Designing a nanobody against the copper chaperone CopZ

This site on Streptococcus CopZ poses a problem of mixed chemistry. Cysteines, histidines and asparagines lie beside a small hydrophobic patch, with acidic residues nearby. A binder must cover the nonpolar surfaces while replacing the hydrogen bonds that polar groups would otherwise make with water.

Target sequence: MKQTLKLKNLSCQNCVKHVTNHLLDLDGVEEVKIQLEEQLAEVATSVAYDLERYQEVLEDTIYEVEELV

Starting nanobody (VHH): QVQLQESGGGLVQAGGSLRLSCTTSGFTDAIVLLSWFRQAPGEEREFVGAIDLEGGSTDYADSVKGRFTISRDNAKNTFYLQMNSLKTEDTAVYYCAAEVPRPENPRLPKAYWGQGTQVTVSS

The two are predicted to dock like this:
Amino acid sequence: MKQTLKLKNLSCQNCVKHVTNHLLDLDGVEEVKIQLEEQLAEVATSVAYDLERYQEVLEDTIYEVEELV
Amino acid sequence: QVQLQESGGGLVQAGGSLRLSCTTSGFTDAIVLLSWFRQAPGEEREFVGAIDLEGGSTDYADSVKGRFTISRDNAKNTFYLQMNSLKTEDTAVYYCAAEVPRPENPRLPKAYWGQGTQVTVSS
Repeated sequence: MKQTLKLKNLSCQNCVKHVTNHLLDLDGVEEVKIQLEEQLAEVATSVAYDLERYQEVLEDTIYEVEELV
Repeated sequence: QVQLQESGGGLVQAGGSLRLSCTTSGFTDAIVLLSWFRQAPGEEREFVGAIDLEGGSTDYADSVKGRFTISRDNAKNTFYLQMNSLKTEDTAVYYCAAEVPRPENPRLPKAYWGQGTQVTVSS
């Protein structure tokens, strides 16, 4: 299944790389595609997570998950 | 480990300029991204701009693009935010933040934050 996240604070392709790595660390997440200009992540996952769980994944970073679209 | 201290804030009239400093210590050679954020009273913290230290590129929020410039002085372990053409809406506490790779998992950088410096732009 796919979940779409609205993100904040990504400014460069290394930011995309860092957020991707954090999201891929979640159990069941198989692929992450980030569109930097739109600040959107598409997450291909076998486990559906809620907003709070995605926010916790990025808690120690400058990046934020604003909402599940 | 990494310690950050902002300075250079103050009161300035609209249209004026101000330069903020972010002095880094600790494991400053490990920093991969240096960002500036700001937070106005009653608002959420807002991205201002960043310098990517792996590639050297900079990027800015649309609200400050063309007015603000990030630079680095390698000899002083200091980053700057040059703020020109200041507007009253630029009034905020400004923070610098550094991303540093974690030793046990370097693909998952952690953010370290400064304590902030107040910028007030009067009309």

All structures are computed, and each binding change is a model's assessment of the interface rather than a measurement. Residues are numbered sequentially along each chain, without an antibody numbering scheme. Each mutant is made from the template, the best design so far, which is initially the starting nanobody.

1. Problem: Is the P109V mutant a poorer predicted binder than the template? Solution: No, it is a far better one, and becomes the template. In CDR3, Val109 keeps proline's packing against target His18 and adds a backbone hydrogen bond to target His22, although binder Glu99 loses its bond to His18. Proline has no backbone NH to donate, so freeing that group plausibly explains the gain.

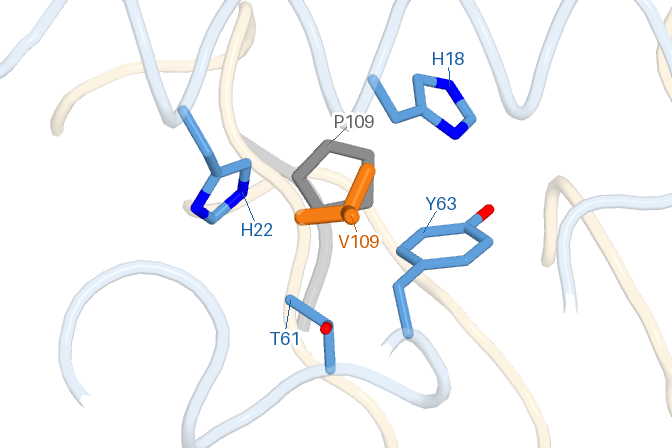
P109V with target His18, His22, Thr61 and Tyr63; the old side chain is gray, the new one orange and the target residues blue. Only one of the repeated predictions is pictured each time, with dashes for its possible hydrogen bonds; the description keeps to bonds found in a majority of the models.

2. Problem: Compare V32W/N105D with the template: which is predicted to bind more tightly? Solution: The mutant, and both mutations carry forward. In CDR1, Val32 only grazes target His18, whereas Trp32 covers target Cys12, Asn14, Cys15 and His18. In CDR3, Asp105 brings a like charge near target Asp25, so the broad indole ring seems the likelier contributor, though it is not tested alone. Binder Glu99 also gains a hydrogen bond to the backbone of target Ile62, while binder Glu54 loses one to Asn14.

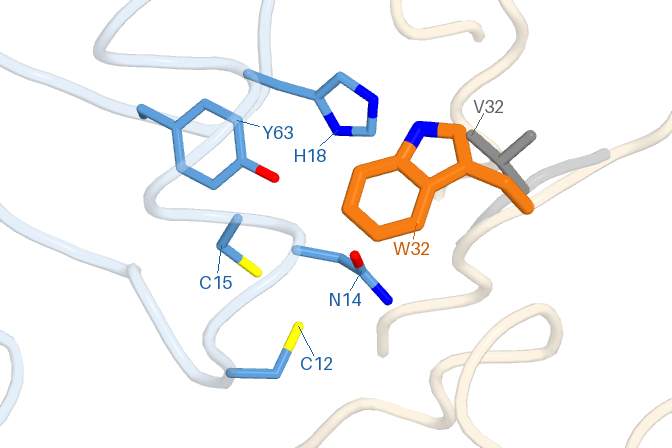
V32W with target Cys12, Asn14, Cys15 and His18.

3. Problem: Does W32V/S57T/V109P/K110Y bring about stronger predicted binding than the template's? Solution: No, it weakens greatly, and the template stays. The two reversions remove the broad tryptophan packing and the backbone bond to target His22, a likely source of the loss. Thr57 in CDR2 only brushes target Cys12, as serine does, and the new packing of CDR3 Tyr110 against target Asp60 does not rescue the mutant.

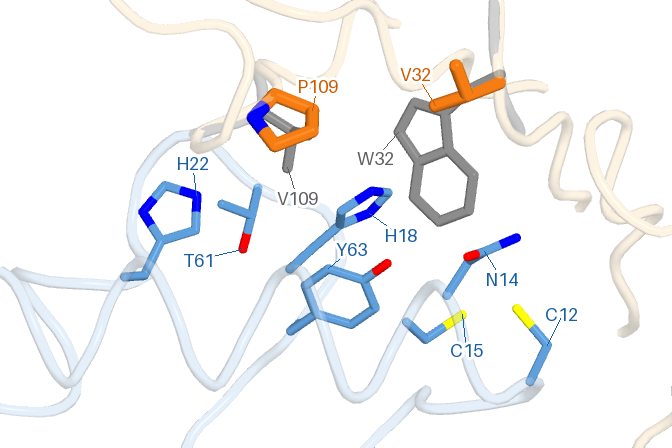
W32V and V109P with target Cys12, Asn14, Cys15, His18 and His22.

4. Problem: Is L34D/G55T/T58P/D59S expected to be a poorer binder than the template? Solution: No, a better one, and it becomes the template. Position 34 in CDR1 and position 58 in CDR2 have no lasting target contact before or after. Also in CDR2, position 55 still skims target Asn14, and position 59 still rests against target Ser11. Binder Glu54 regains its hydrogen bond to Asn14, but the contacts do not reveal which mutation helps.

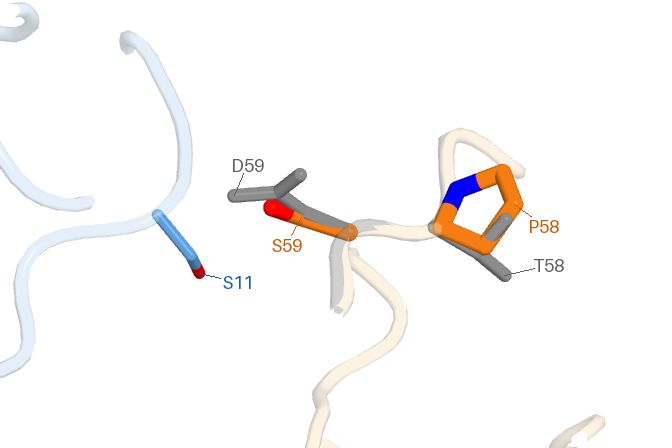
D59S and T58P with target Ser11.

5. Problem: Between W32V/T55G and the template, which has the tighter modelled binding? Solution: The template does. Binder Val32 gives up tryptophan's broad coverage, and Gly55 loses a marginal contact with target Asn14. Binder Leu33 now meets target Cys15, while Glu54 trades its hydrogen bond to Asn14 for packing. These adjustments apparently cannot replace the large ring, though either mutation may contribute.

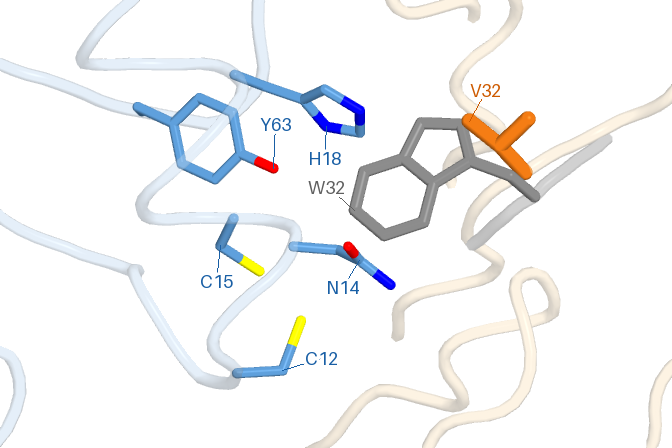
W32V with target Cys12, Asn14, Cys15 and His18.

6. Problem: Does E99R/L108I strengthen predicted binding relative to the template? Solution: No, it weakens sharply. In the template's CDR3, Glu99 hydrogen-bonds to target Tyr63 and the Ile62 backbone, and Leu108 lies against target Asn21 and His22. The mutant docks differently, with Arg99 pairing with target Asp25 and Ile108 meeting target Glu31 and Lys33. Replacing an acceptor with a long, positive donor may undo the original anchoring, but the two mutations are not separated.

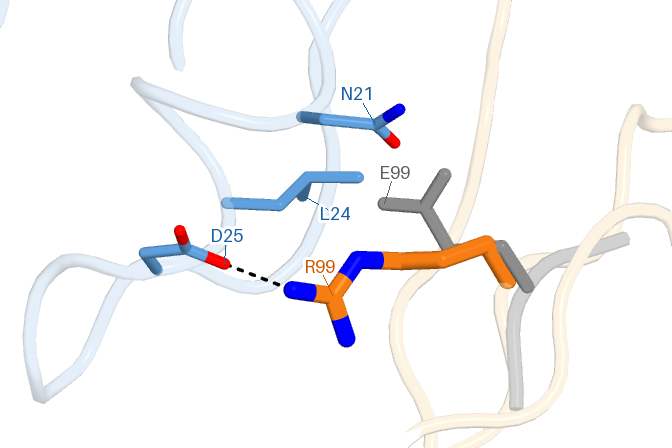
E99R with target Asn21, Leu24 and Asp25, the old binder laid onto the new pose.

7. Problem: Is L33K/R102K/R107M/K110R a poorer predicted binder than the template? Solution: Yes, it is poorer. In CDR1, Lys33 gains contact with target Cys15 and a hydrogen bond to target Ser11. In CDR3, Lys102 keeps the salt bridge to target Asp60, Arg110 stays peripheral, and Met107 loses the bridge to target Asp25. Binder Ser59 also leaves Ser11, and Glu99 loses its bond to the target backbone, so several causes are possible.

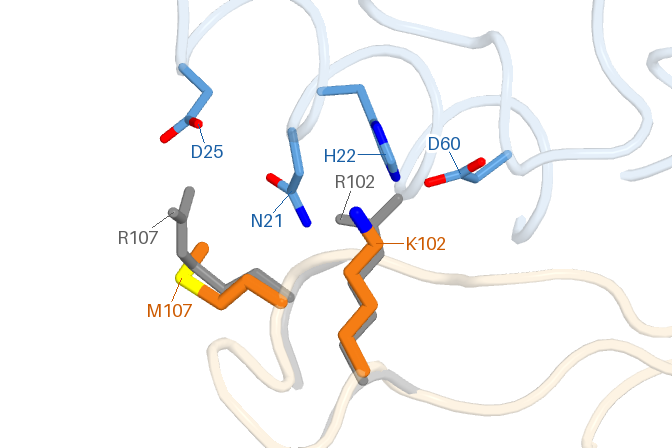
R107M and R102K with target Asn21, Asp25 and Asp60.

8. Problem: Compare R107D with the template: which is expected to bind more tightly? Solution: Neither; they look equivalent, and the template keeps Arg107. Aspartate loses the salt bridge to target Asp25 but preserves the packing and backbone hydrogen bond with target Asn21. Since even a charge reversal is tolerated, that bridge seems to contribute little.

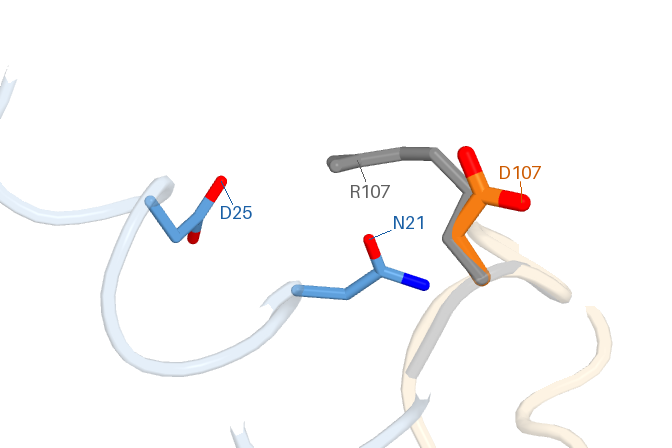
R107D with target Asn21 and Asp25.

9. Problem: Does T55G/V109P give stronger computed binding than the template? Solution: No, it is much weaker. Pro109 touches target His18 and His22 but lacks the backbone hydrogen bond, and Gly55 has no stable contact. Binder Trp32 also slips off target Cys12, Asn14 and Cys15. Given the isolated change in mutant 1, proline is probably the main cause.

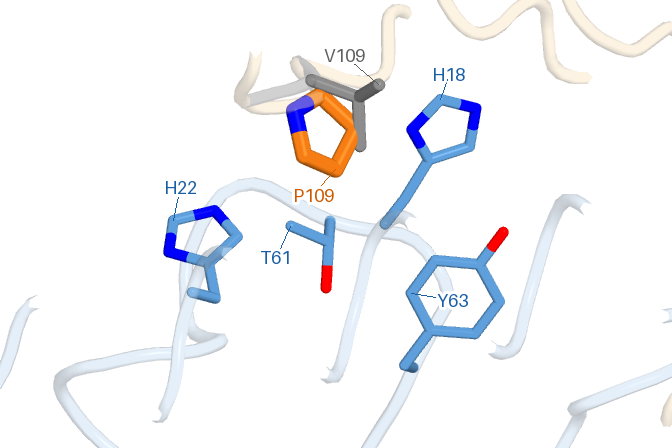
V109P with target His18, His22, Thr61 and Tyr63.

10. Problem: Is E54R predicted to be a poorer binder than the template? Solution: No, an equivalent one, and the template is unchanged. In CDR2, Glu54 hydrogen-bonds to target Asn14, whereas Arg54 leans on that residue and bonds to target His18. Binder Trp32 loses its packing with target Cys12, Asn14 and Cys15. Either the new contacts offset the losses, or the lost ones matter less than they appear to.

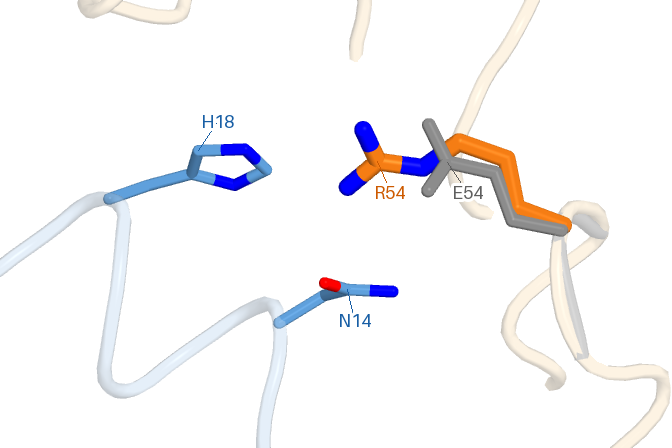
E54R with target Asn14 and His18.

11. Problem: Which has the tighter predicted binding, V109E or the template? Solution: The template, by a wide margin. Glu109 still lies against target His18, but a side-chain hydrogen bond to target His22 replaces the backbone one, and binder Trp32 loses target Cys12. Avoiding proline is thus not enough. Compact, nonpolar valine may position the backbone better while sparing the cost of stripping water from a charge.

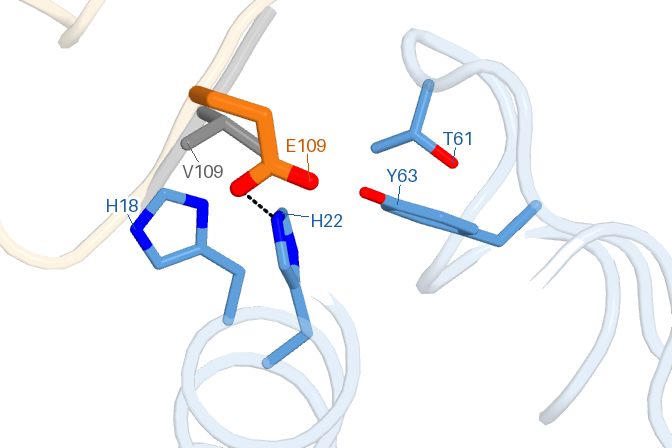
V109E with target His18, His22, Thr61 and Tyr63.

12. Problem: Does W32L/E99L/V109M/A111R improve on the template's modelled binding? Solution: No, binding is predicted to fall steeply. The nanobody adopts another pose, with Leu32 and Leu99 against target Lys17, Met109 bonding backbone to backbone with target Val32, and Arg111 pairing with target Asp25. The original hydrogen bonds of Glu99 and Val109 vanish, as does the backbone bond between CDR3 Ala111 and target Asp60. With so many anchors altered, no single mutation can be blamed.

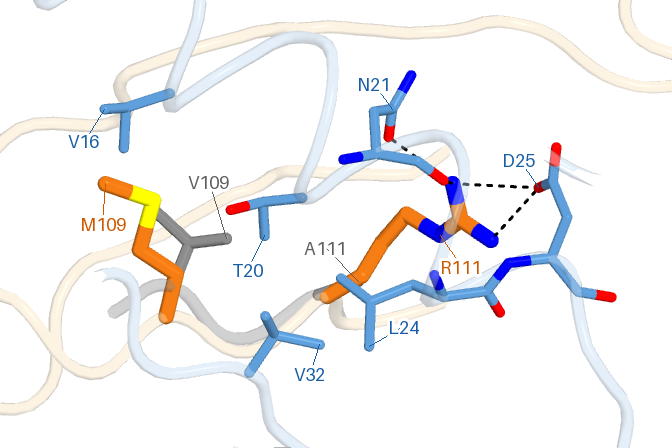
V109M and A111R with target Thr20, Asn21, Asp25 and Val32, the old binder laid onto the new pose.

13. Problem: Is W32S/L33W a poorer predicted binder than the template? Solution: Yes, far poorer. Ser32 hardly reaches target His18, while Trp33 settles against target Cys12 and Cys15. Binder Asp52 loses its packing with Cys12, and Glu54 its bond to target Asn14. A tryptophan one position along appears to be no substitute, perhaps because it misses His18 and disturbs CDR2.

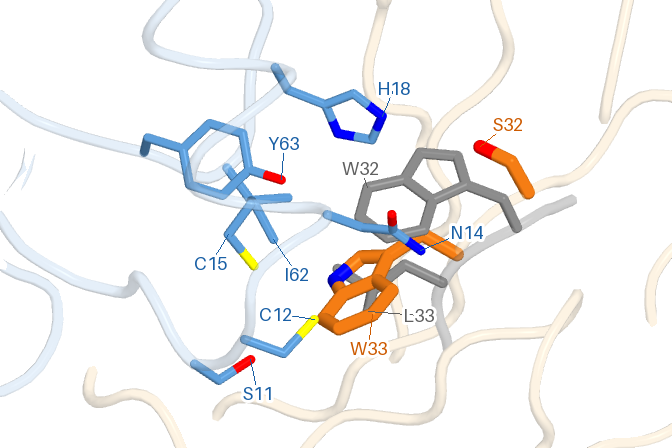
W32S and L33W with target Cys12, Asn14, Cys15 and His18.

14. Problem: Compare W32Y/S35R/E99Y/V109S with the template: which is computed to bind more tightly? Solution: The template, by far. The pose changes, leaving binder Tyr32 without a lasting contact. Arg35 in CDR1 pairs with target Asp25, Tyr99 moves to target Asn21, Leu24 and Asp25, and Ser109 bonds to the backbone of target Val32. As in mutants 6 and 12, replacing Glu99 accompanies a shifted pose, which suggests that it helps set the orientation.

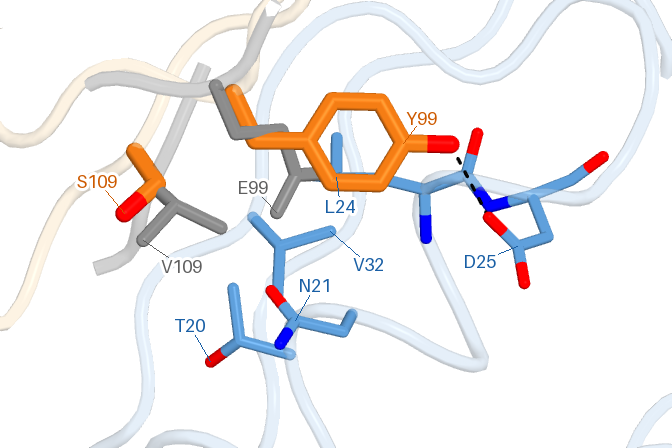
E99Y and V109S with target Asn21, Leu24, Asp25 and Val32, the old binder laid onto the new pose.

15. Problem: Does W32V/K110Y bring about stronger predicted binding than the template's? Solution: No, it weakens. Binder Val32 contacts target His18 but cannot span the neighboring cysteines and asparagine. Binder Tyr110, Leu33 and Asp52 add packing with target Asp60, Cys15 and Asn14, respectively. The loss echoes mutant 5 and points to their shared W32V mutation.

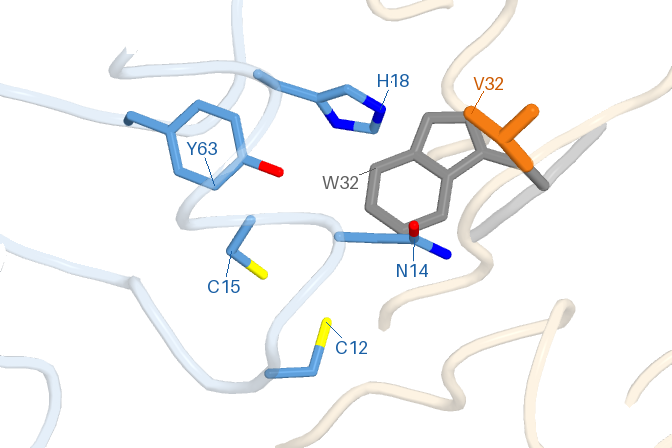
W32V with target Cys12, Asn14, Cys15 and His18.

16. Problem: Is W32Q/S35Y/L108Y/V109L expected to bind more poorly than the template? Solution: Yes, much more poorly. The mutations replace three binder residues that cover the target surface from Cys12 to His22, along with the peripheral Ser35. No reliable binding arrangement emerges, so new contacts cannot be used to explain the result.

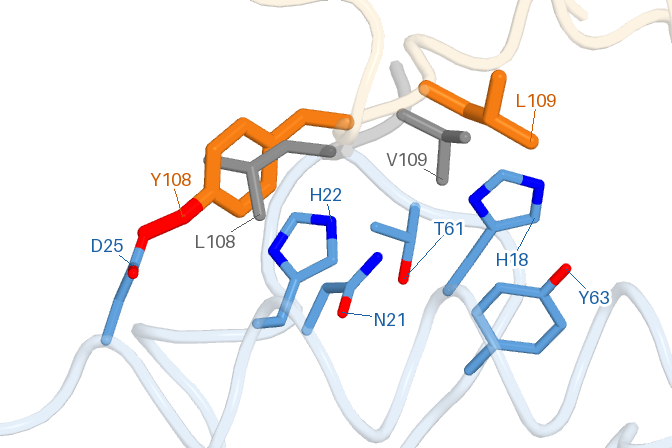
L108Y and V109L with target His18, Asn21 and His22.

17. Problem: Between D52T/R102K and the template, which is predicted to hold the target more tightly? Solution: The template, by a large margin. In CDR2, Asp52 lies against target Cys12 and hydrogen-bonds to target Asn14, whereas Thr52 only grazes Cys12. Binder Ser59 also loses target Ser11. Because Lys102 retains the salt bridge to target Asp60, removing the Asp52 carboxylate is the likelier cause.

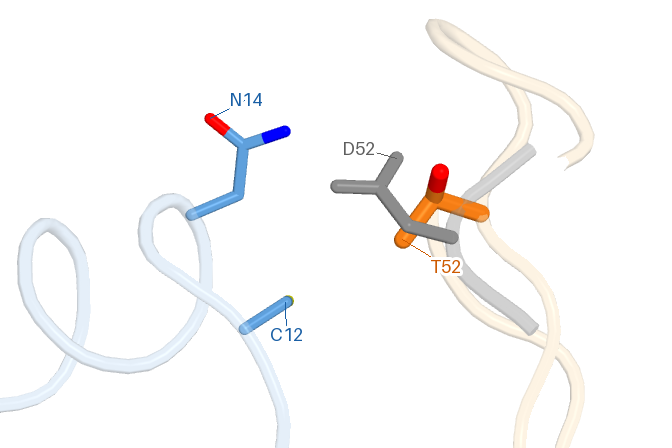
D52T with target Cys12 and Asn14.

18. Problem: Does R102F yield stronger modelled binding than the template? Solution: No, it roughly matches the template, which is retained. Phe102 gives up the salt bridge to target Asp60 and finds no stable contact in return. That ion pair seems dispensable, possibly because water satisfies both charges about as well.

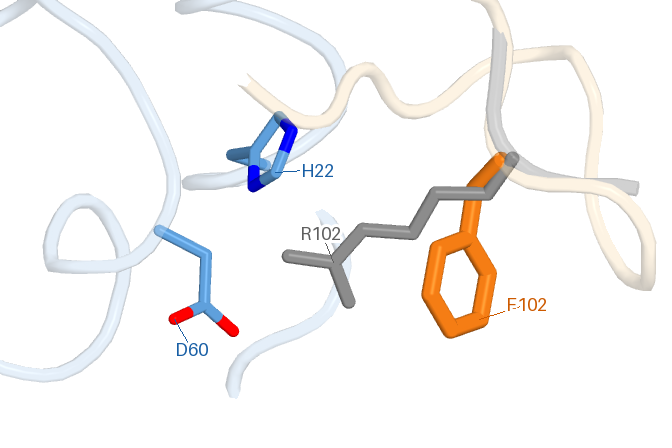
R102F with target His22 and Asp60.

19. Problem: Is A97F/R102G/L108V/K110H a poorer predicted binder than the template? Solution: Yes, far poorer. In the template's CDR3, Ala97 and Lys110 scarcely reach the target, Arg102 pairs with target Asp60, and Leu108 covers target Asn21 and His22. The mutant cannot be placed with confidence, so crowding by Phe97 or lost packing at position 108 remains conjecture.

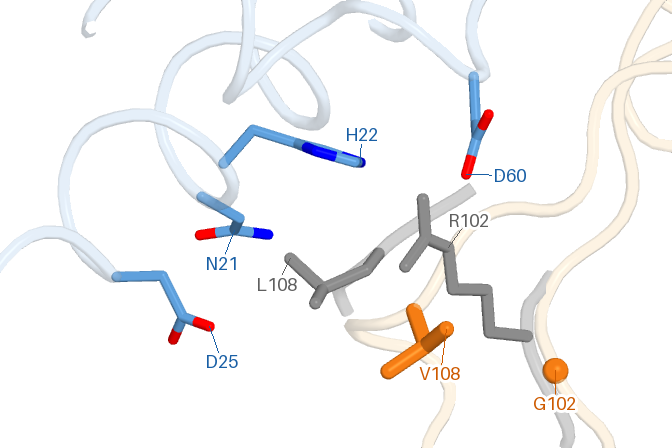
L108V and R102G with target Asn21, His22 and Asp60, the mutant laid onto the template's pose.

The best design overall is mutant 4, which differs from the start by V32W/L34D/G55T/T58P/D59S/N105D/P109V. It is predicted to bind far better than the starting nanobody, with a confidently modelled interface.

Final sequence: QVQLQESGGGLVQAGGSLRLSCTTSGFTDAIWLDSWFRQAPGEEREFVGAIDLETGSPSYADSVKGRFTISRDNAKNTFYLQMNSLKTEDTAVYYCAAEVPRPEDPRLVKAYWGQGTQVTVSS

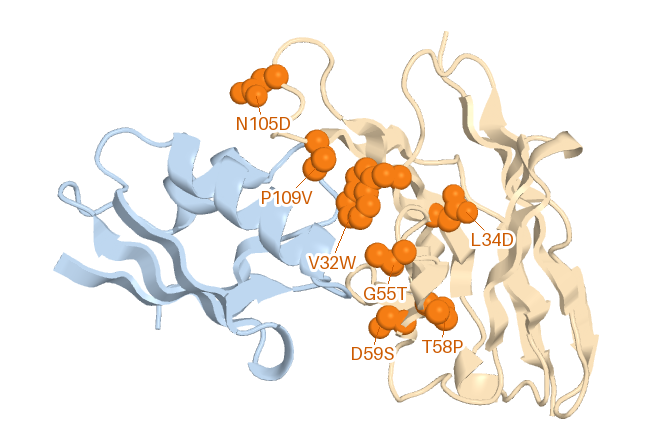
The final complex, with the target pale blue, the binder pale orange and the side chains that differ from the start as orange spheres.

Against this target, the predictions most clearly favor a compact, nonpolar valine at binder position 109, lying against target His18 with its backbone bonded to target His22. They also favor a broad tryptophan ring at 32 over the target's cysteines and His18, and hydrogen-bonding carboxylates at 52 and 99, facing target Asn14 and target Ile62 and Tyr63, respectively. Those three preferences are inferred from combined mutations. Binder Leu108, the Ala111 backbone and the untested framework aromatics Phe37, Phe47 and Trp113 supply much of the remaining interface.

Binder positions 54, 102 and 107 each tolerate a very different side chain, and the salt bridges to target Asp25 and Asp60 appear optional. The predictions disfavor proline or glutamate at 109, shrinking or moving the tryptophan at 32, and combinations that replace Asp52, Glu99 or Leu108. Overall, they favor close packing and well-placed hydrogen bonds over matching the target's charges.